Mutating a minibinder against a STAS domain protein

The site on this STAS domain-containing protein from Methylocystaceae posed a problem of mixed chemistry. Its mostly helical surface sets leucines, isoleucines and alanines among serines, threonines and glutamines, so a binder has to cover greasy patches without stranding polar groups away from water. All structures and binding changes here were predicted computationally, not observed.

Target sequence: MITVRLPEILDIRAASPLAAELLHARGNPLTIDASDVAKVGTQCIQVLLSAHATWTADGLPLNVAHPSETLLDALETLGIPFTKISEQESAK

Starting minibinder, 83 residues: SKMSFLEIWEEFAKAVKSAKSKEEAIERAKKLAKKYGYNVAVVEDGEILWIYVYKDEEKEVAEALKKYDEKKKNVKVVDLGNN

Folding the sequences together gives this model.
């Protein structure tokens, strides 16, 4: 089990470092802690979508834990269900 | 099946970032899209190039992301496709 904590600012500049960090965790069950996310751009959402697709294809769980209201609001605005970035729905 | 979506995305990002011109970046992205059977769009936000990589079954999500960015000032999305 690996846990990756998302930074507060998930803008275009954060997308490549995030993708690299997630790739380093590939091959392991992954929990992404999204509790601190206060700003998010579509570029980082694409990275999260891509990571979930990768873990799904690998047959390993990727779960987003403690998603901030900002992250949930962004997904809702885009019409993207939470299950596109996480294997299990968040209770909150 | 060993090439993940995230690894393919990173290969696209590296190819685009390392190109010596915007035209070369687009050409590289098109070649990779054909190689892997993926759709790609390049996003320009000032001097930063970004990519969206998606399969056909993810088209609706990808279009939502592109439309959101296209509405922003100083952001331009160029859809390359794999057609």
């Amino acid at each position: 089990m690996i846990t990756v904590r998302l930074p507060e600012i998930l803008d275009i500049r954060a997308a490549s470092p995030l993708a690299a960090e997630l790739l380093h965790a590939r091959g392991n069950p992954l929990t992404i802690d999204a509790s601190d996310v206060a700003k998010v751009g579509t570029q980082c959402i694409q990275v999260l979508l891509s990571a979930h697709a990768t873990w799904t294809a690998d047959g390993l769980p990727l779960n987003v834990a403690h998603p901030s209201e900002t992250l949930l609001d962004a997904l809702e605005t885009l019409g993207i269900p939470f299950t596109k970035i996480s294997e299990q729905e968040s209770a909150k | 099946s060993k090439m993940s979506f995230l690894e393919i995305w990173e290969e696209f990002a590296k190819a685009v970032k390392s190109a010596k011109s915007k035209e070369e970046a687009i050409e590289r992205a098109k070649k990779l899209a054909k190689k892997y059977g993926y759709n790609v769009a390049v996003v320009e936000d000032g001097e930063i190039l970004w990519i969206y990589v998606y399969k056909d079954e993810e088209k609706e999500v990808a279009e939502a992301l592109k439309k959101y960015d296209e509405k922003k000032k100083n952001v331009k999305v160029v859809d390359l496709g794999n057609n």

The binder's first helix lay against target A19, L23 and S50, its second strand met target I12 and Q46, and its third helix covered target T42 and L78. A script chose the mutations, always applying them to the running best binder.

One variant combined E to Q at position 7, I to T at position 51 and D to H at position 69. Binder E7 had formed a salt bridge with target R26, I51 had grazed target Q46, and D69 had hydrogen-bonded to target T42. The variant was predicted to be the weaker binder. It gave no reliable pose, and no single mutation could be blamed.

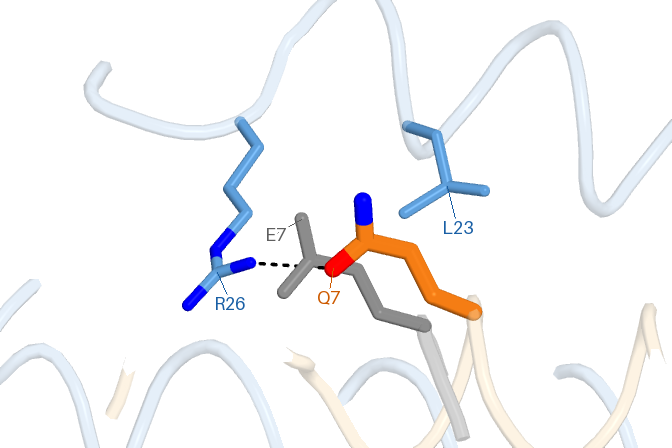
E to Q at position 7 beside target L23 and R26, with the old side chain gray, the new one orange and target residues blue. Each close-up shows one of several predicted models, with close polar atoms joined by dashes; the text counts only contacts that most of the models share.

Next came L to D at position 6, E to S at position 10 and L to Y at position 65. Binder L6 had nestled among target A19, L22, L23, S50 and A51, while E10 touched target L23 and L65 touched target T42 and L78. Against the running best, modelled binding was far weaker. The pose was unresolved, though burying an aspartate's charge was a plausible cost.

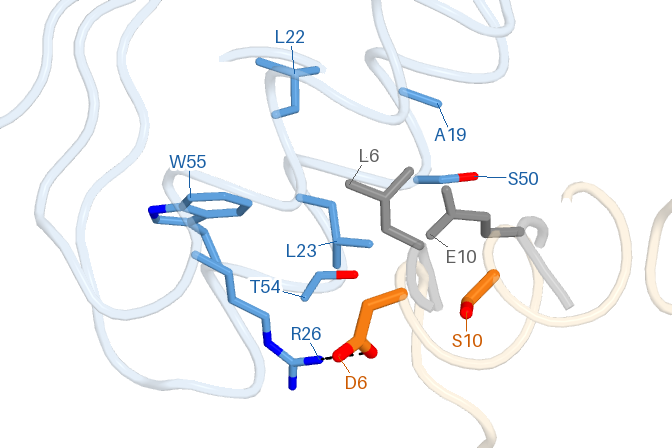
L to D at position 6 and E to S at position 10, near target A19, L22 and L23.

E to D at position 58 shortened a loop residue with no lasting target contact. It had essentially no effect on predicted binding and was not kept. The aspartate only brushed target K84, while binder S4 lost its hydrogen bond to target R26 and binder I48 left target I12, suggesting that those contacts counted for little.

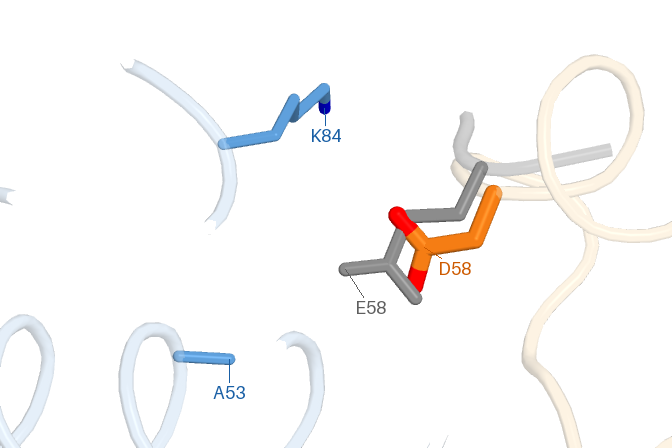
E to D at position 58, with target A53 and K84.

L to K at position 6 came with E to V at position 58 and K to W at position 73. Only the leucine had steadily touched the target, around its A19 and L23. Binding was computed to be far looser, with no dependable pose. A charge in that nonpolar patch was the likeliest cause, though it was not isolated.

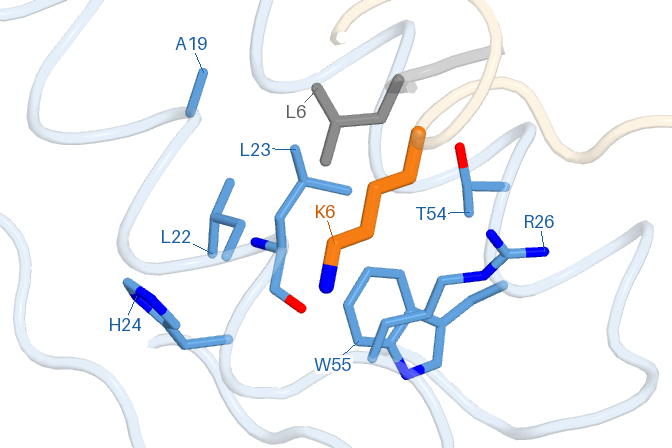
L to K at position 6, overlaid on the earlier design's pose near target A19, L22 and L23.

L to Y at position 6 changed the same leucine alone. This variant was expected to bind more weakly than the running best. Its contacts could not be assigned, but the ring may have been too bulky for the space.

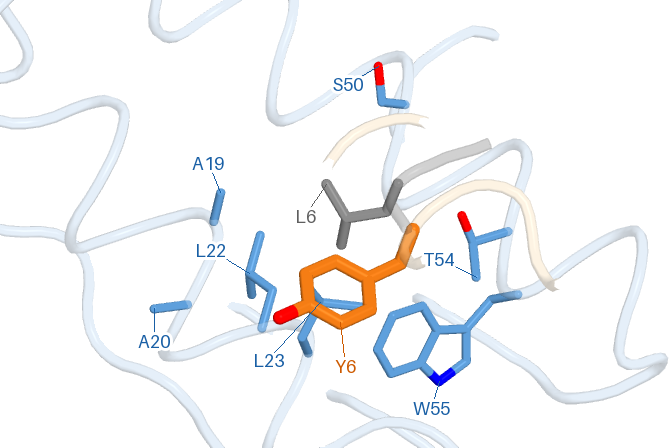
L to Y at position 6, overlaid on the earlier design's pose near target A19, L23 and S50.

F to H at position 5 altered a first-helix residue that had rested on target S50 and A53. Compared with the running best, predicted binding was far stronger, and the mutation was carried forward. Histidine kept both contacts and added a hydrogen bond to target S50, probably satisfying a hydroxyl that phenylalanine could only cover. Binder W9, V61 and L65 also gained contacts with target Q46, K84 and I80, respectively.

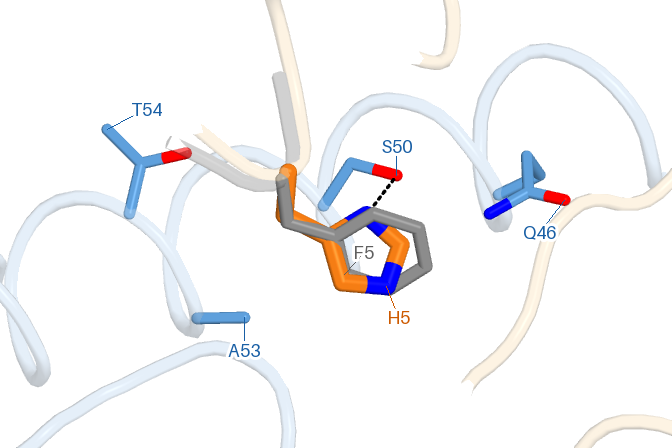
F to H at position 5, with target S50 and A53.

K to E at position 35, L to I at position 80 and G to P at position 81 fell in the second helix, third strand and a loop, none in steady contact with the target. Together they improved modelled binding, and all were kept. The new residues also stayed off the interface. Binder W9 traded packing for a hydrogen bond at target Q46, binder E10 gained contact with target L23, and the recent contacts with target K84 and I80 faded. The effect was presumably indirect, and no one mutation could take credit.

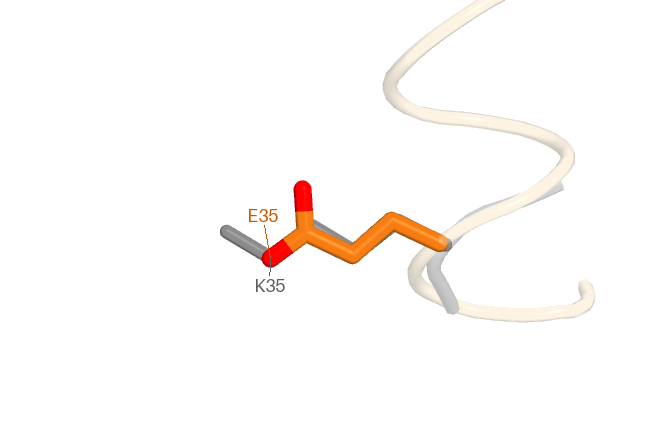
K to E at position 35, with no target residue close enough to draw.

D to E at position 69 lengthened a third-helix residue that had both leaned on and hydrogen-bonded to target T42. The prediction was for looser binding. Glutamate kept the bond but lost the packing, so the shorter side chain seemed the neater fit.

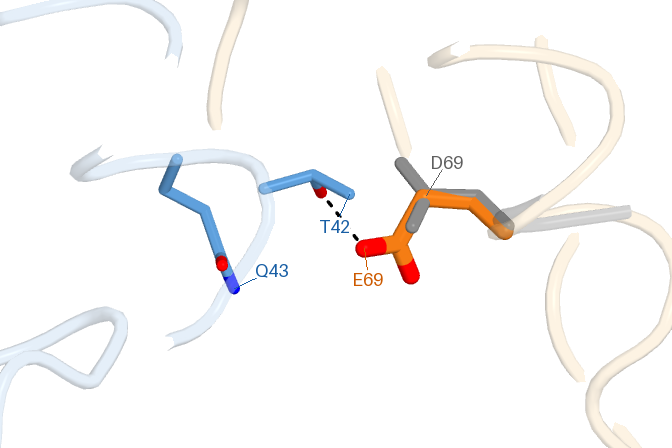
D to E at position 69, with target T42 and Q43.

L to I at position 65 reshaped a third-helix residue then touching target T42, Q46 and L78. The variant was a far weaker binder in the model. Isoleucine met target T42 and I80 but lost the other two. Branching nearer the backbone probably cost it the reach to target L78.

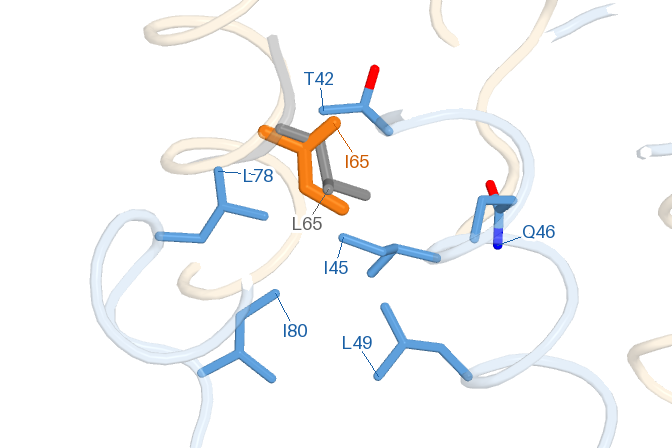
L to I at position 65, among target T42, L78 and I80.

S to N at position 4 enlarged a loop residue lying against target T54. Relative to the running best, computed binding was far weaker. Asparagine kept that contact and added both a hydrogen bond there and packing against target R26, so the contacts did not explain the loss.

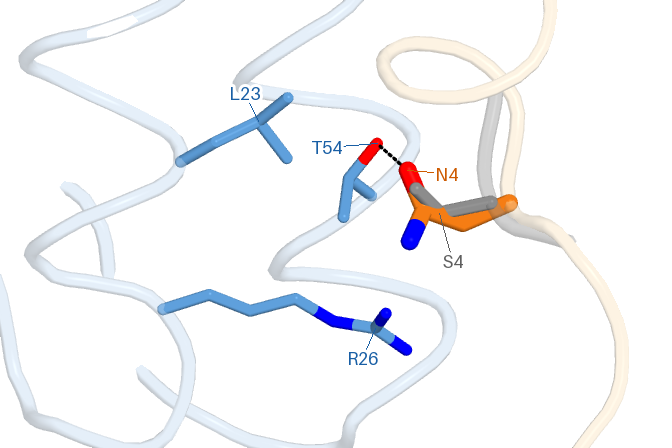
S to N at position 4, with target R26 and T54.

Another variant joined E to W at position 7, V to L at position 53 and A to N at position 64. Binder E7 had touched target L23 and paired with target R26, the V53 backbone had hydrogen-bonded to target Q46, and A64 had grazed target L78. The set greatly impaired predicted binding. The backbone bond survived and asparagine bonded to the backbone of target L78, but tryptophan only skimmed target L23, and binder W9 lost its bond to target Q46. Removing the salt bridge may have contributed.

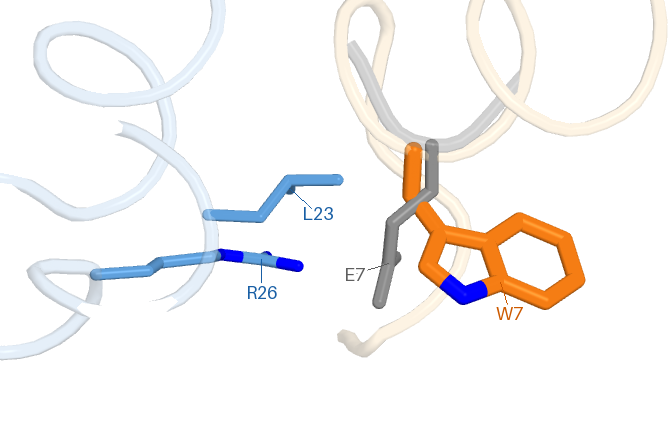
E to W at position 7, with target L23 and R26.

L to Y at position 6 came up again, now with the leucine contacting target A19, L23, S50 and A51. Expected binding was far looser than for the running best. No trustworthy pose emerged, and crowding remained a plausible explanation.

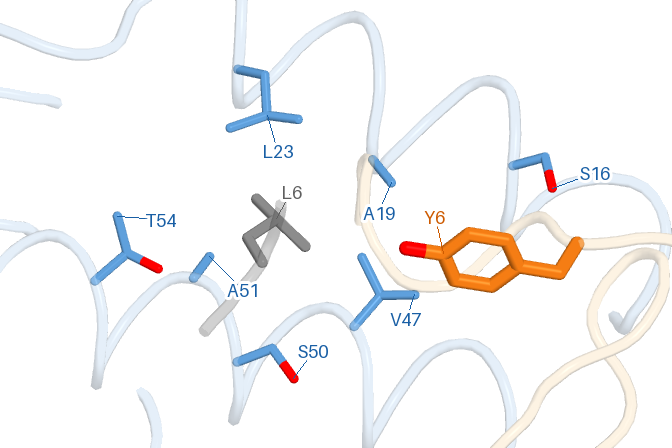
L to Y at position 6, overlaid on the earlier design's pose near target A19, L23 and A51.

W to I at position 9 replaced a first-helix ring that had spanned target A15, S16, A19 and V47 and hydrogen-bonded to target Q46. This variant was modelled as much the weaker binder. Isoleucine touched only target Q46. New backbone bonds from binder H5 and L6 to target S50 apparently could not make up for the broad surface of the indole.

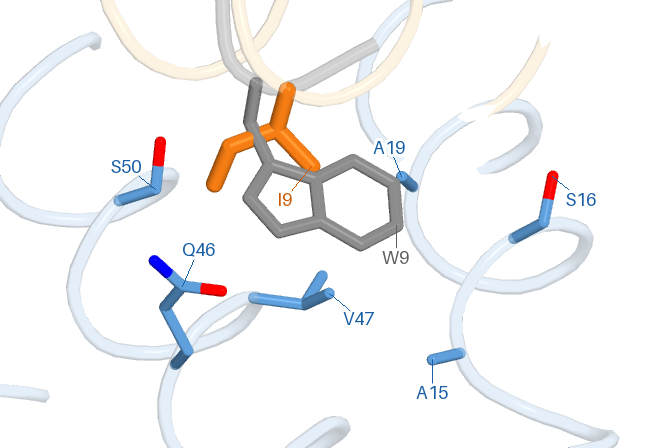
W to I at position 9, with target A15, S16, A19, Q46 and V47.

L to R at position 6 changed the leucine seated between target A19, L23, S50 and A51. Against the running best, predicted binding was far weaker. The complex had no convincing arrangement, but a long, charged side chain probably suited this snug, mostly nonpolar spot poorly.

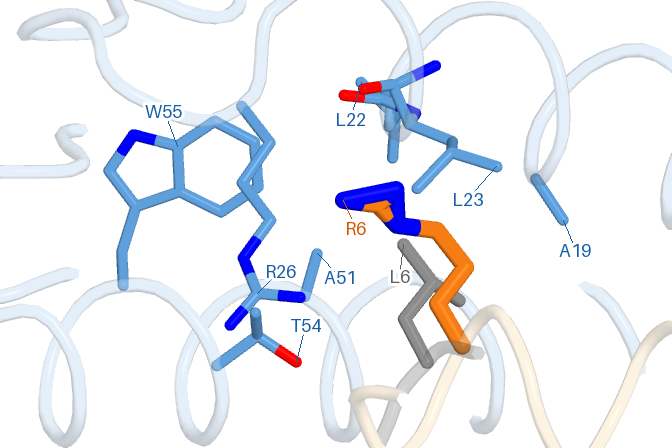
L to R at position 6, with target A19, L23 and A51.

V to I at position 77 added a carbon to a third-strand residue with no regular target contact. It improved computed binding and joined the running best. Isoleucine stayed off the target too, and binder D69 stopped packing against target T42, so the contacts offered no explanation. Better packing within the binder was one possibility.

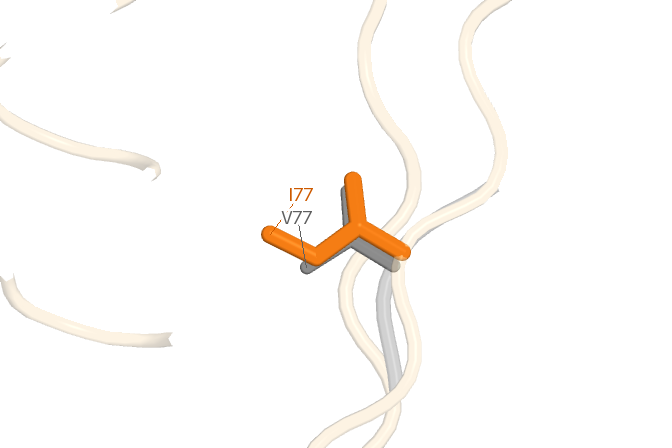
V to I at position 77, with no target residue close enough to draw.

L to R at position 6 was then combined with W to Q at position 9 and L to F at position 65. Binder L6 and W9 had covered the patch around target A19, and L65 had touched target T42 and L78. Binding was predicted to be far looser, and the pose was uncertain. The arginine had been damaging alone and may have sufficed here.

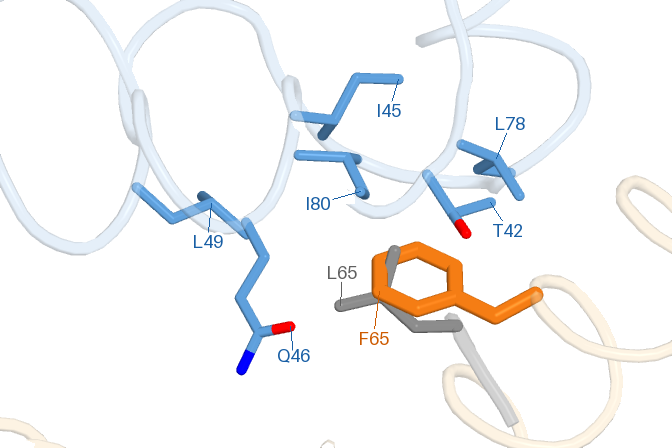
L to F at position 65, among target T42, L49 and L78.

L to I at position 6 arrived with E to Y at position 7 and Y to S at position 52. Binder L6 and E7 had shared target L23, E7 had paired with target R26, and Y52 had lain on target T42 and Q46, hydrogen-bonding to the threonine. The variant was a far weaker binder by prediction. Without a credible pose, lost packing and lost polar bonds were both suspects.

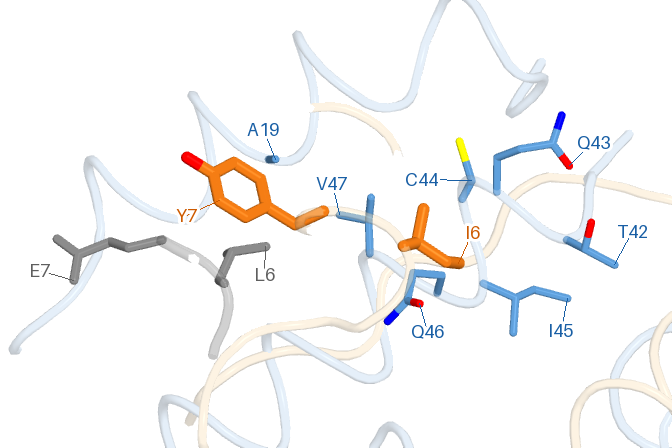
L to I at position 6 and E to Y at position 7, overlaid on the earlier design's pose, with target A19, T42 and Q46.

L to T at position 65 shrank the residue bridging target T42 and L78. Compared with the running best, modelled binding was far weaker. Threonine reached only target T42, and binder Y52 lost its packing there, although binder E10 and I48 gained contacts elsewhere. Like isoleucine, threonine branches early and missed target L78, suggesting a shared cause.

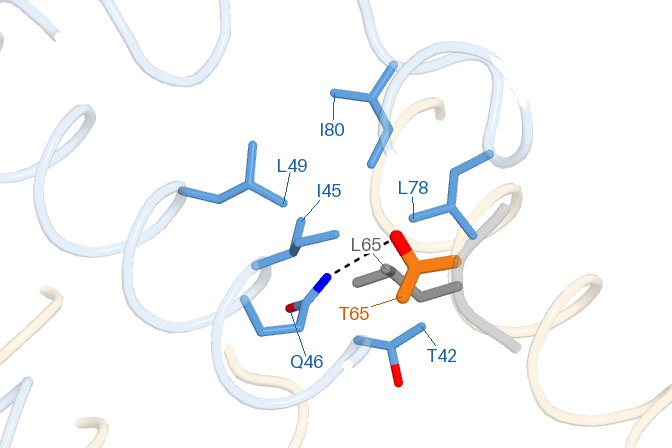
L to T at position 65, with target T42 and L78.

H to F at position 5 restored the starting residue where histidine had touched target S50 and A53 and hydrogen-bonded to the serine. It greatly impaired predicted binding. Phenylalanine kept the packing but could not form the bond, supporting the inference that this bond underlay histidine's advantage.

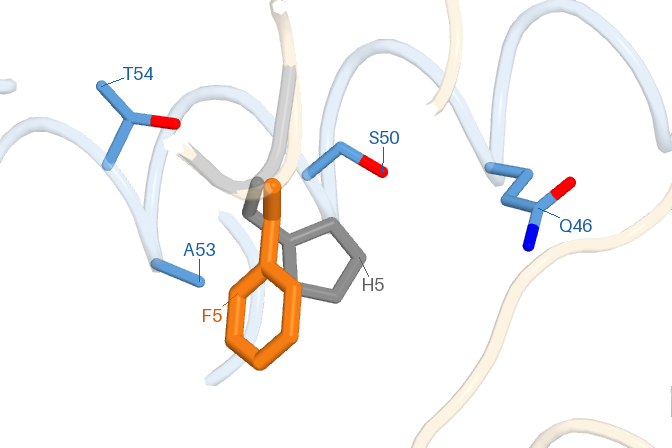
H to F at position 5, with target S50 and A53.

The best design overall carried F to H at position 5, K to E at position 35, V to I at position 77, L to I at position 80 and G to P at position 81. It was predicted to bind far better than the start, with a confidently modelled interface.

Final sequence: SKMSHLEIWEEFAKAVKSAKSKEEAIERAKKLAKEYGYNVAVVEDGEILWIYVYKDEEKEVAEALKKYDEKKKNVKIVDIPNN

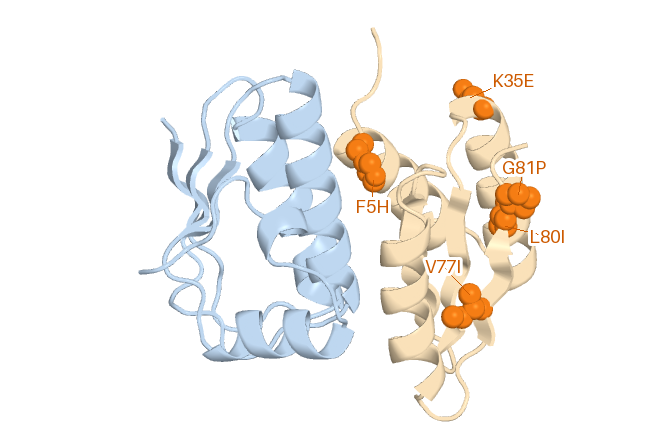
The whole final complex, with the target pale blue, the binder pale orange and side chains that differ from the start as orange spheres.

Against this target, the predictions favored a first helix with histidine at position 5 to cover and hydrogen-bond to target S50, leucine at position 6 to fit between target A19 and L23, and tryptophan at position 9 to spread across target A15, S16 and V47. On the third helix they favored leucine at position 65, reaching target L78, and aspartate over glutamate at position 69, bonding to target T42. Serine was preferred to asparagine at position 4. Binder E7 and Y52 supplied polar links to target R26 and T42, though neither was tested alone, and mutations away from the interface also helped in the model.

The predictions argued against charge or aromatic bulk at position 6, a smaller side chain at position 9, and isoleucine or threonine at position 65. They favored side chains that matched the shape of each greasy patch and gave the covered target serine a hydrogen-bonding partner.